Minibinder mutations against the trigger factor PPIase domain

The binder covers a patch of aromatic and aliphatic side chains on the FKBP-type PPIase domain of trigger factor from Listeria monocytogenes serotype 4b. The patch is bordered by a glycine-rich loop and by a loop carrying tyrosine, histidine and acidic residues.

Target sequence: GDTVILDFEGFKDGVAFEGGQAENHSLELGSGQFIPGFEEKLVGLKAGDEADIELTFPEEYHAEDLAGQPVVFKVKLHEIKTKEVP

Starting design, a helical minibinder of 93 residues: SEAERRAMFRLMKALDRKILAVSENPDITVEEFVKANREMRPIAEELERRAEAQGQMGQLLFLTLNAFRAVSERLAGELAAKHGLSAQGLLNQ

Computed backbone of the complex, before any changes:
């Protein structure tokens, strides 16, 4: 699928968690490697849009302090790169 | 493959456990940090190599590697300031 370029900052209980920040991060839509619910919240956004994405980390997530925890990602979408096939 | 996913998960879990241990130690010494960082770095490098071989890095793996970098840089900075050392020097040990 398409590739999105975005900034994000993750918060647990209103406090930014270490490592939950990125600038100009590239993610491929449909890759199956997003936190559940993250990709769906990007649907309908345009370049320049900002959104708060609320989700819960999987219970089986490898980081014990985040597993099963509700978090909010504050996202700024910079670009959507559409793949073209000849 | 299923085997590659299990190996990645084990490496990510091992790295996260070590990150938490250093993050939760308010009295960590320079020696303890340097030792912990030397243990974490090869795991992070292996995860990066595996992601590169797959041609992409998932969000969950990225968060793990980003946490390693953020925690290491913060602790190196704090210890360097406390002891009159170079933060980069600590990270390169």

Nothing here has been made or tested; all structures and binding effects are predictions.

Binder helix 3 initially lays Gln59, Leu60, Phe62 and Leu63 on the patch, while helix 1 runs along the target loop from His62 to Asp65. Mutations always refer to the binder. Each mutant is built on the current lead, the best design so far, which is at first the starting design.

The likely effect of Gln54His/Asn66Leu is that binding gets much weaker. Binder Gln54 only grazes target Gln33, but binder Asn66 hydrogen-bonds to the backbone of target Gly19 and Gln21. A leucine side chain cannot make those bonds, which may be why the mutant finds no reliable binding position.

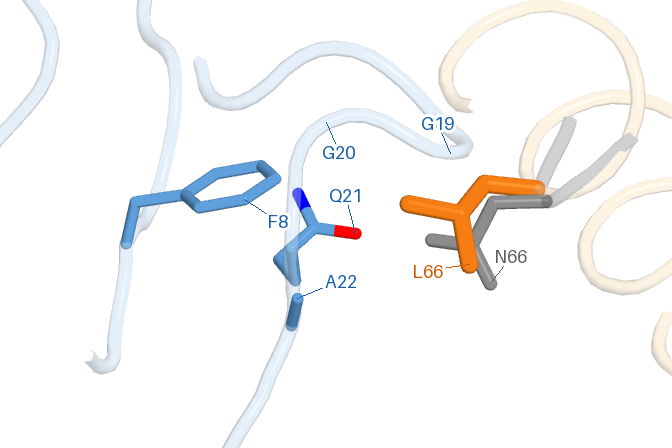
Asn66Leu is overlaid on the earlier pose near target Gly19 and Gln21, with the old side chain gray, the new one orange and target residues blue. The close-ups each come from a single predicted structure, whose polar contacts are dashed; some don't hold up in repeat predictions, and the text doesn't count them.

Applied to the current lead, Asn66Asp/Arg74Leu is predicted to strongly disfavor binding. Aspartate keeps asparagine's shape but lacks its hydrogen-bond donor, and leucine cannot replace the salt bridge from binder Arg74 to target Glu18. Either loss could matter, and the modelled complex is too uncertain to say which.

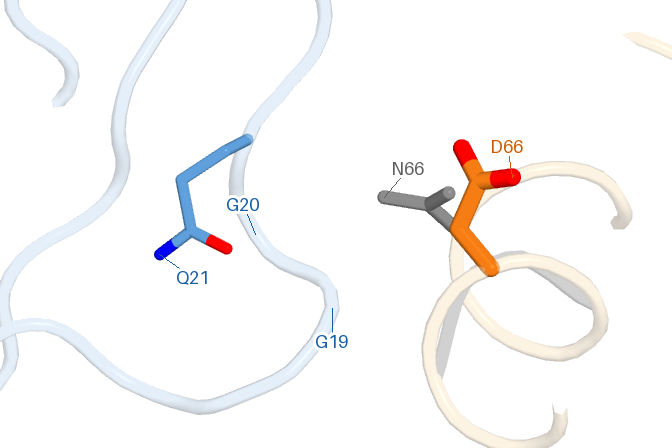
Asn66Asp is overlaid on the earlier pose beside target Gly19, Gly20 and Gln21.

Predicted binding with Gln54Tyr/Leu63Gln worsens sharply. Binder Leu63 rests against target Phe8, Gly20, Ile35 and Phe57, a largely nonpolar setting that probably suits an amide poorly. No dependable pose emerges to confirm this.

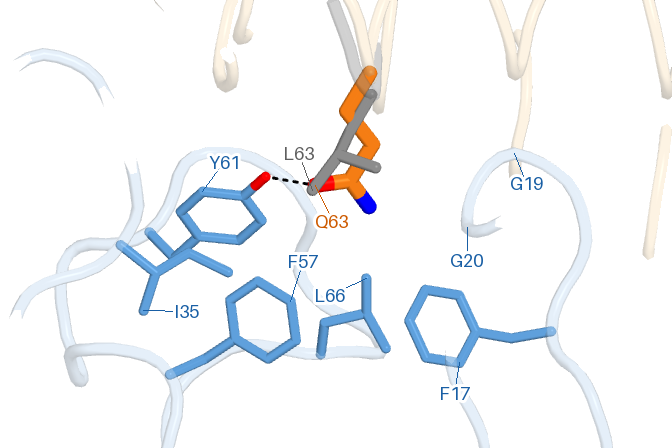
Leu63Gln is shown with target Gly20, Ile35 and Phe57.

Asp16Thr/Asn66His: a much worse binder by prediction. Binder Asp16 hydrogen-bonds to target His62, so the pair alters polar contacts to both bordering loops. The mutant cannot be placed with confidence, leaving its new contacts unknown.

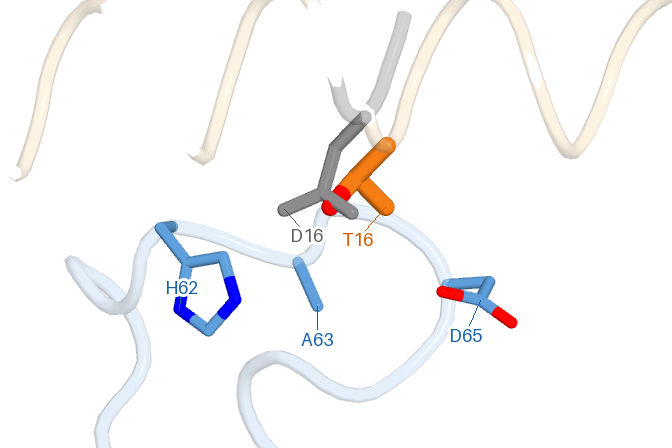
Asp16Thr is shown with target His62, Ala63 and Asp65.

Set against the current lead, Thr64Leu/Asn66His is computed to underperform it by far. Leucine lacks the hydroxyl that links binder Thr64 to target His62, and histidine may fit the target's glycine-rich loop less well than asparagine. Again there is no trustworthy pose, and the starting design remains the lead.

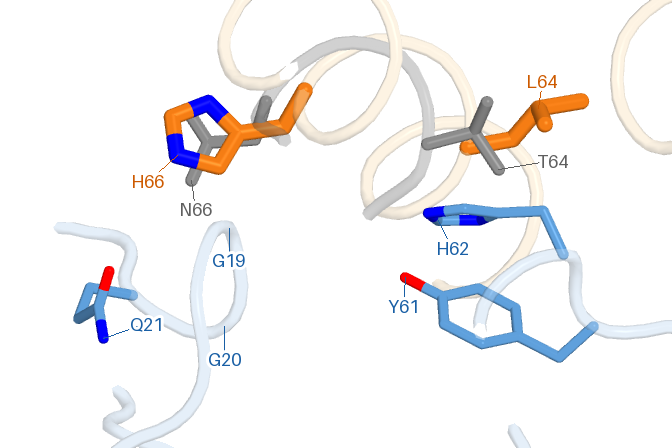
Thr64Leu and Asn66His appear with target Gly19, Gln21 and His62.

The likely effect of Gly58Pro/Gln59Met is that binding gets stronger, and this mutant becomes the current lead. Binder Gln59 touches target Leu27, Ile35 and Phe38 and hydrogen-bonds to the Ile35 backbone. Methionine gives up that bond but nestles among target Phe8, Phe34, Ile35, Phe38 and Phe73, keeping the main-chain bond to target Gln33. A flexible nonpolar chain in an aromatic pocket plausibly explains the gain, although the proline, which only brushes target Gln33, could help by stiffening the loop before helix 3.

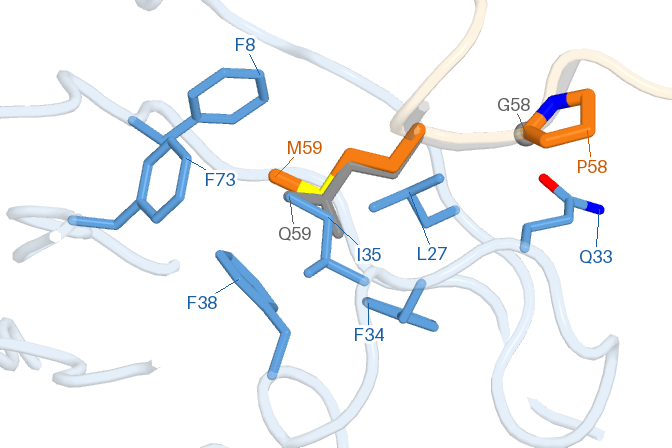
Gly58Pro and Gln59Met appear with target Phe8, Gln33, Phe34, Ile35, Phe38 and Phe73.

Applied to the new lead, Ala7Lys/Leu20Lys favors binding in the model, and both mutations are carried forward. On helix 1, Leu20 merely leans on target Asp65, whereas lysine forms a salt bridge with it. Binder Leu60 also gains a backbone hydrogen bond to target Tyr61. Binder position 7 has no lasting contact before or after, so the charge pair is the likelier cause.

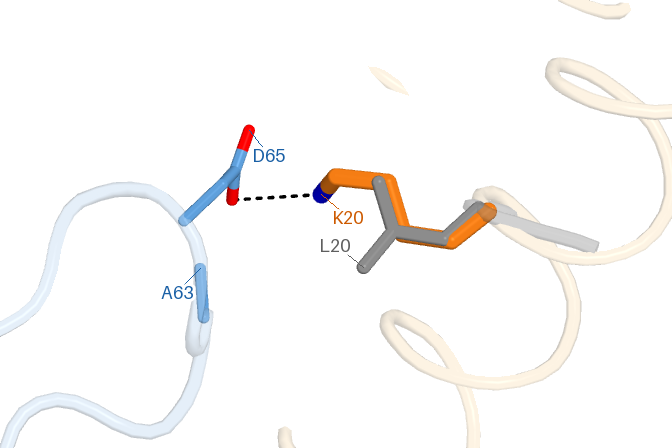
Leu20Lys is shown with target Ala63 and Asp65.

Computed binding with Met57Leu/Phe62Thr worsens greatly. The binder's Phe62 ring spans target Phe8, Ala22 and His25, while threonine reaches only His25. The new loop leucine also meets target His25, apparently without making up for the ring. Hydrogen bonds to target Tyr61 and Gly19 disappear too.

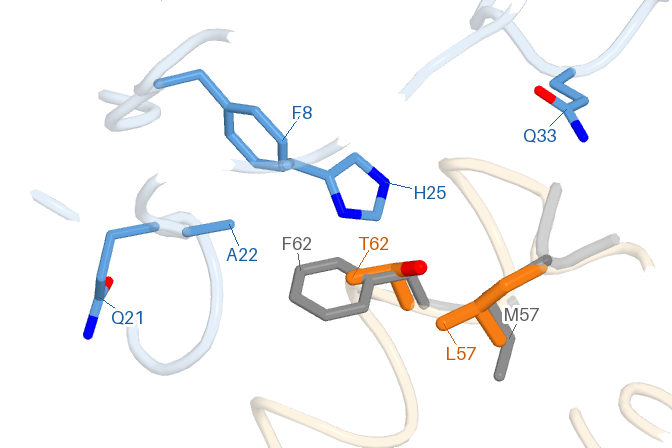
Met57Leu and Phe62Thr appear with target Phe8, Ala22, His25 and Gln33.

Asp16Phe/Phe62Asn: a far worse binder in the model. Asparagine hydrogen-bonds to target His25 but lets go of target Phe8 and Ala22, again suggesting that the site needs a broad nonpolar side chain. The new phenylalanine lies against target Ala63 and the charged Asp65, and may share the blame.

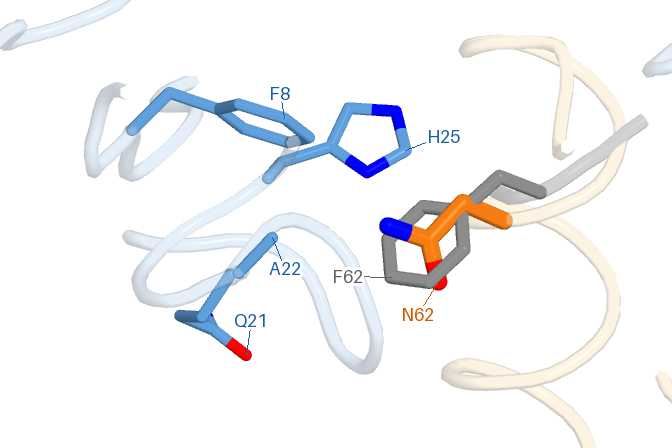
Phe62Asn is shown with target Phe8, Ala22 and His25.

Compared with the current lead, Glu24Asn/Leu60Pro is predicted to outperform it, and takes its place. Proline keeps leucine's contacts with target Ile35 and Tyr61, though not Phe57, and sits in the first turn of helix 3, where its rigid ring is usually well tolerated. Binder position 24 has no stable contact either way, but neighboring Ser23 gains a hydrogen bond to target Glu18, and binder Leu63 settles against target Ile35. The gain may reflect better seating overall, with neither mutation isolated.

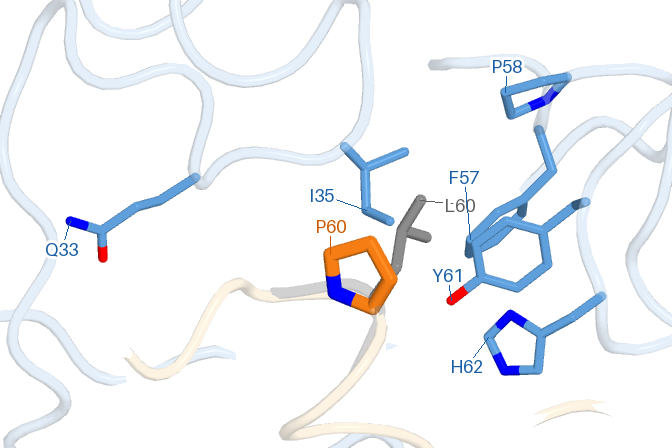
Leu60Pro is shown with target Ile35, Phe57 and Tyr61.

The likely effect of Lys13Gly/Asn66His is that binding gets weaker. Histidine retains the hydrogen bond to the backbone of target Gln21 but loses the one to Gly19. Binder Lys13 hardly meets the target, yet glycine may loosen helix 1, and the salt bridge from binder Arg17 to target Glu64 is lost.

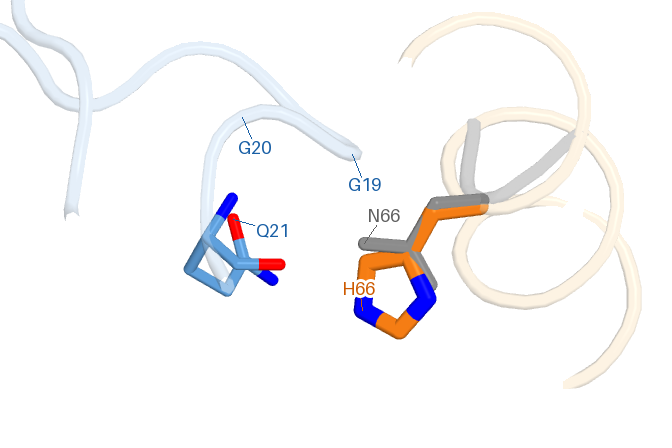
Asn66His is shown with target Gly19, Gly20 and Gln21.

Applied to the current lead, Phe9Tyr/Lys20Leu is predicted to be roughly binding-neutral and is not kept. Binder Phe9 lies against target Tyr61 and His62; tyrosine keeps the His62 contact and hydrogen-bonds to the backbone of target Glu60. Leucine gives up the salt bridge to target Asp65. The effects may cancel, or both may be small.

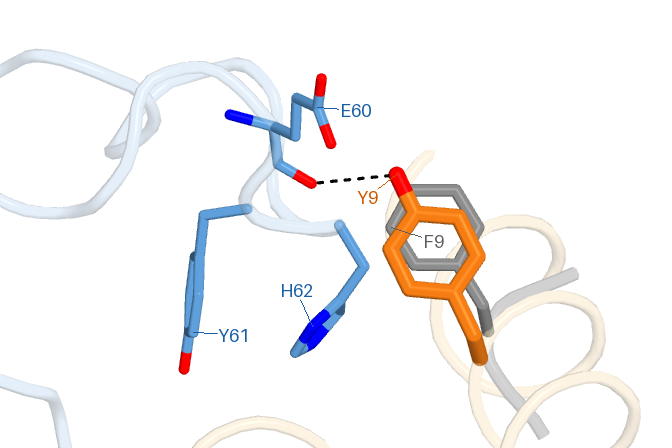
Phe9Tyr is shown with target Glu60, Tyr61 and His62.

Modelled binding with Phe9Tyr/Pro58Gly holds about level, so the lead stays. Tyrosine again reaches the backbone of target Glu60, and glycine, like proline, only skims target Gln33. This hints that Met59 matters more than Pro58 in the binder, unless the tyrosine masks a loss.

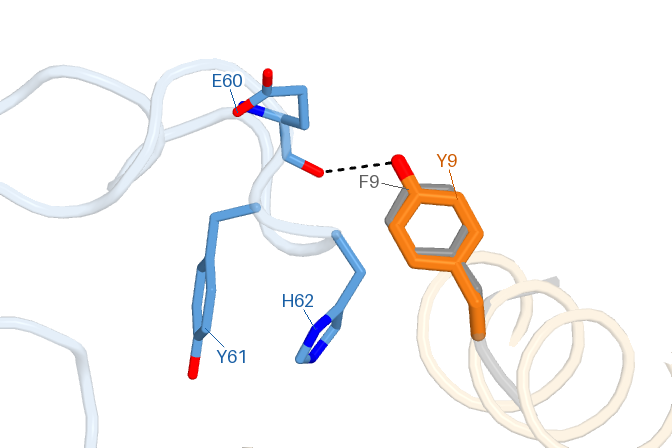
Phe9Tyr in this mutant appears beside target Glu60, Tyr61 and His62.

Asp16Phe/Met59Tyr: a much worse binder, as computed. Tyrosine occupies methionine's pocket, exchanging target Phe38 for Phe57, but binder Pro60 and Leu63 both lose target Ile35, and Leu63 also loses target Phe8. The bulky ring may be prying its neighbors away. Phenylalanine touches target His62 and Ala63, and its effect cannot be separated.

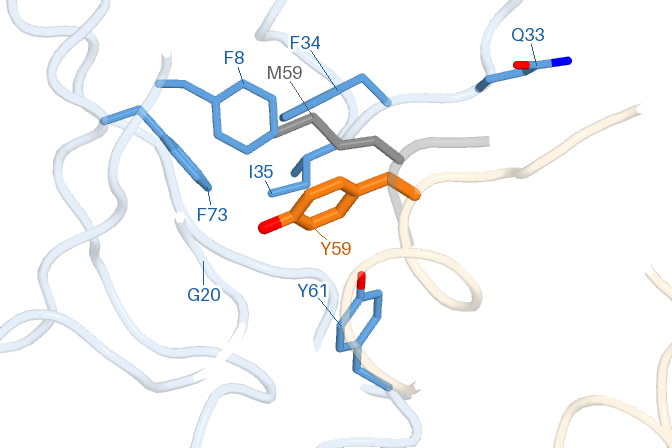
Met59Tyr is shown with target Phe8, Phe34, Ile35 and Phe73.

Against the current lead, Pro60Met/Arg74Asn is expected to underperform. Methionine keeps proline's contact with target Tyr61 but not Ile35, which binder Leu63 also loses. Asparagine forfeits the salt bridge to target Glu18, so poorer packing and lost charge pairing are both plausible causes.

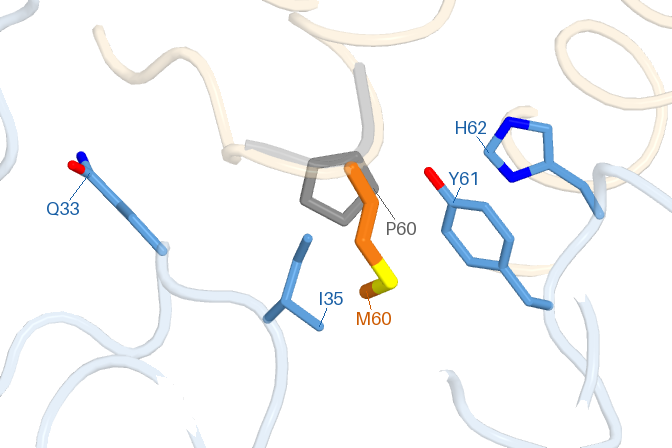
Pro60Met is shown with target Ile35 and Tyr61.

The likely effect of Lys20Leu/Arg74Glu is that binding gets weaker. The salt bridges to target Asp65 and Glu18 both go, and the new glutamate puts a like charge near Glu18. Since Lys20Leu is tolerated alongside Phe9Tyr, the charge reversal is the stronger suspect.

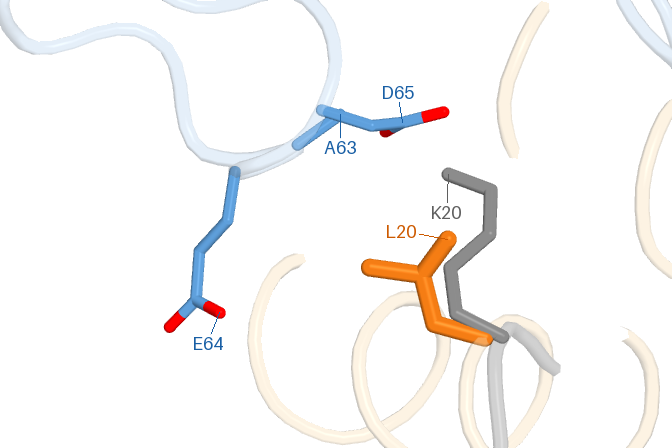
Lys20Leu is shown with target Ala63, Glu64 and Asp65.

Applied to the current lead, Asp16Gln/Met59Val is predicted to heavily disfavor binding. Short, branched valine probably cannot fill methionine's aromatic pocket. Glutamine removes a like charge near target Asp65, but without a credible pose neither mutation's role can be established.

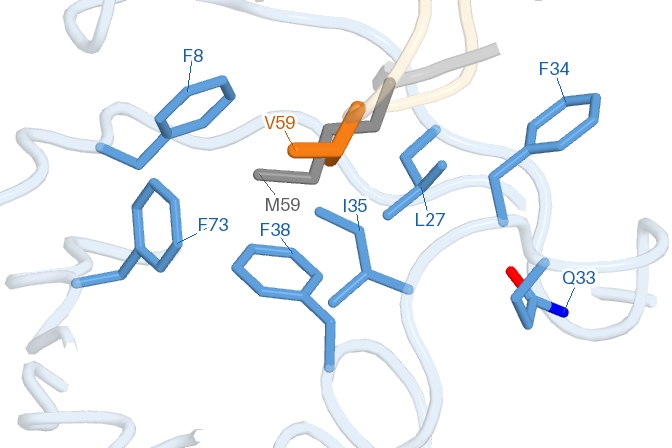
Met59Val is shown with target Phe8, Phe34, Ile35, Phe38 and Phe73.

The best design overall carries Ala7Lys/Leu20Lys/Glu24Asn/Gly58Pro/Gln59Met/Leu60Pro. It has a confidently modelled interface and is predicted to bind far better than the starting design.

Final sequence: SEAERRKMFRLMKALDRKIKAVSNNPDITVEEFVKANREMRPIAEELERRAEAQGQMPMPLFLTLNAFRAVSERLAGELAAKHGLSAQGLLNQ

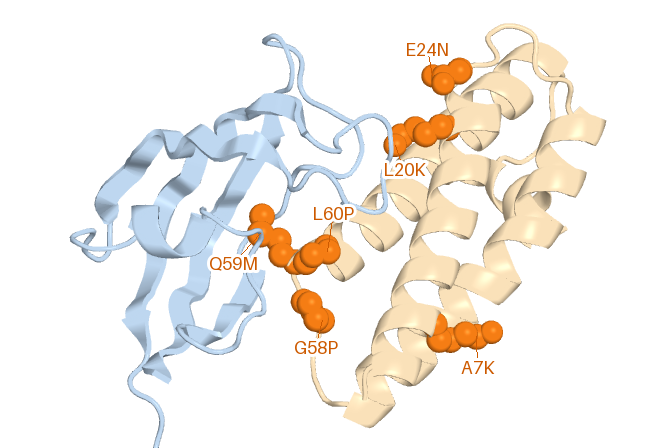
The final complex shows the target in pale blue and the binder in pale orange, with side chains changed from the start as orange spheres.

The predictions favor a nonpolar core on binder helix 3: flexible methionine at 59 for the aromatic pocket, compact proline at 60, phenylalanine at 62 and leucine at 63. Beside it, they favor Asn66 for bonding to the backbone of the target's glycine-rich loop, and Thr64 for target His62. At the rim they favor positive charge, with binder Arg17, Lys20 and Arg74 meeting target Glu64, Asp65 and Glu18, respectively.

Because the mutations come in pairs, these preferences are inferences. With that caution, the predictions argue against valine or tyrosine at binder position 59, polar replacements at 62 or 63, leucine, aspartate or histidine at 66, and removing or reversing the charge at 74.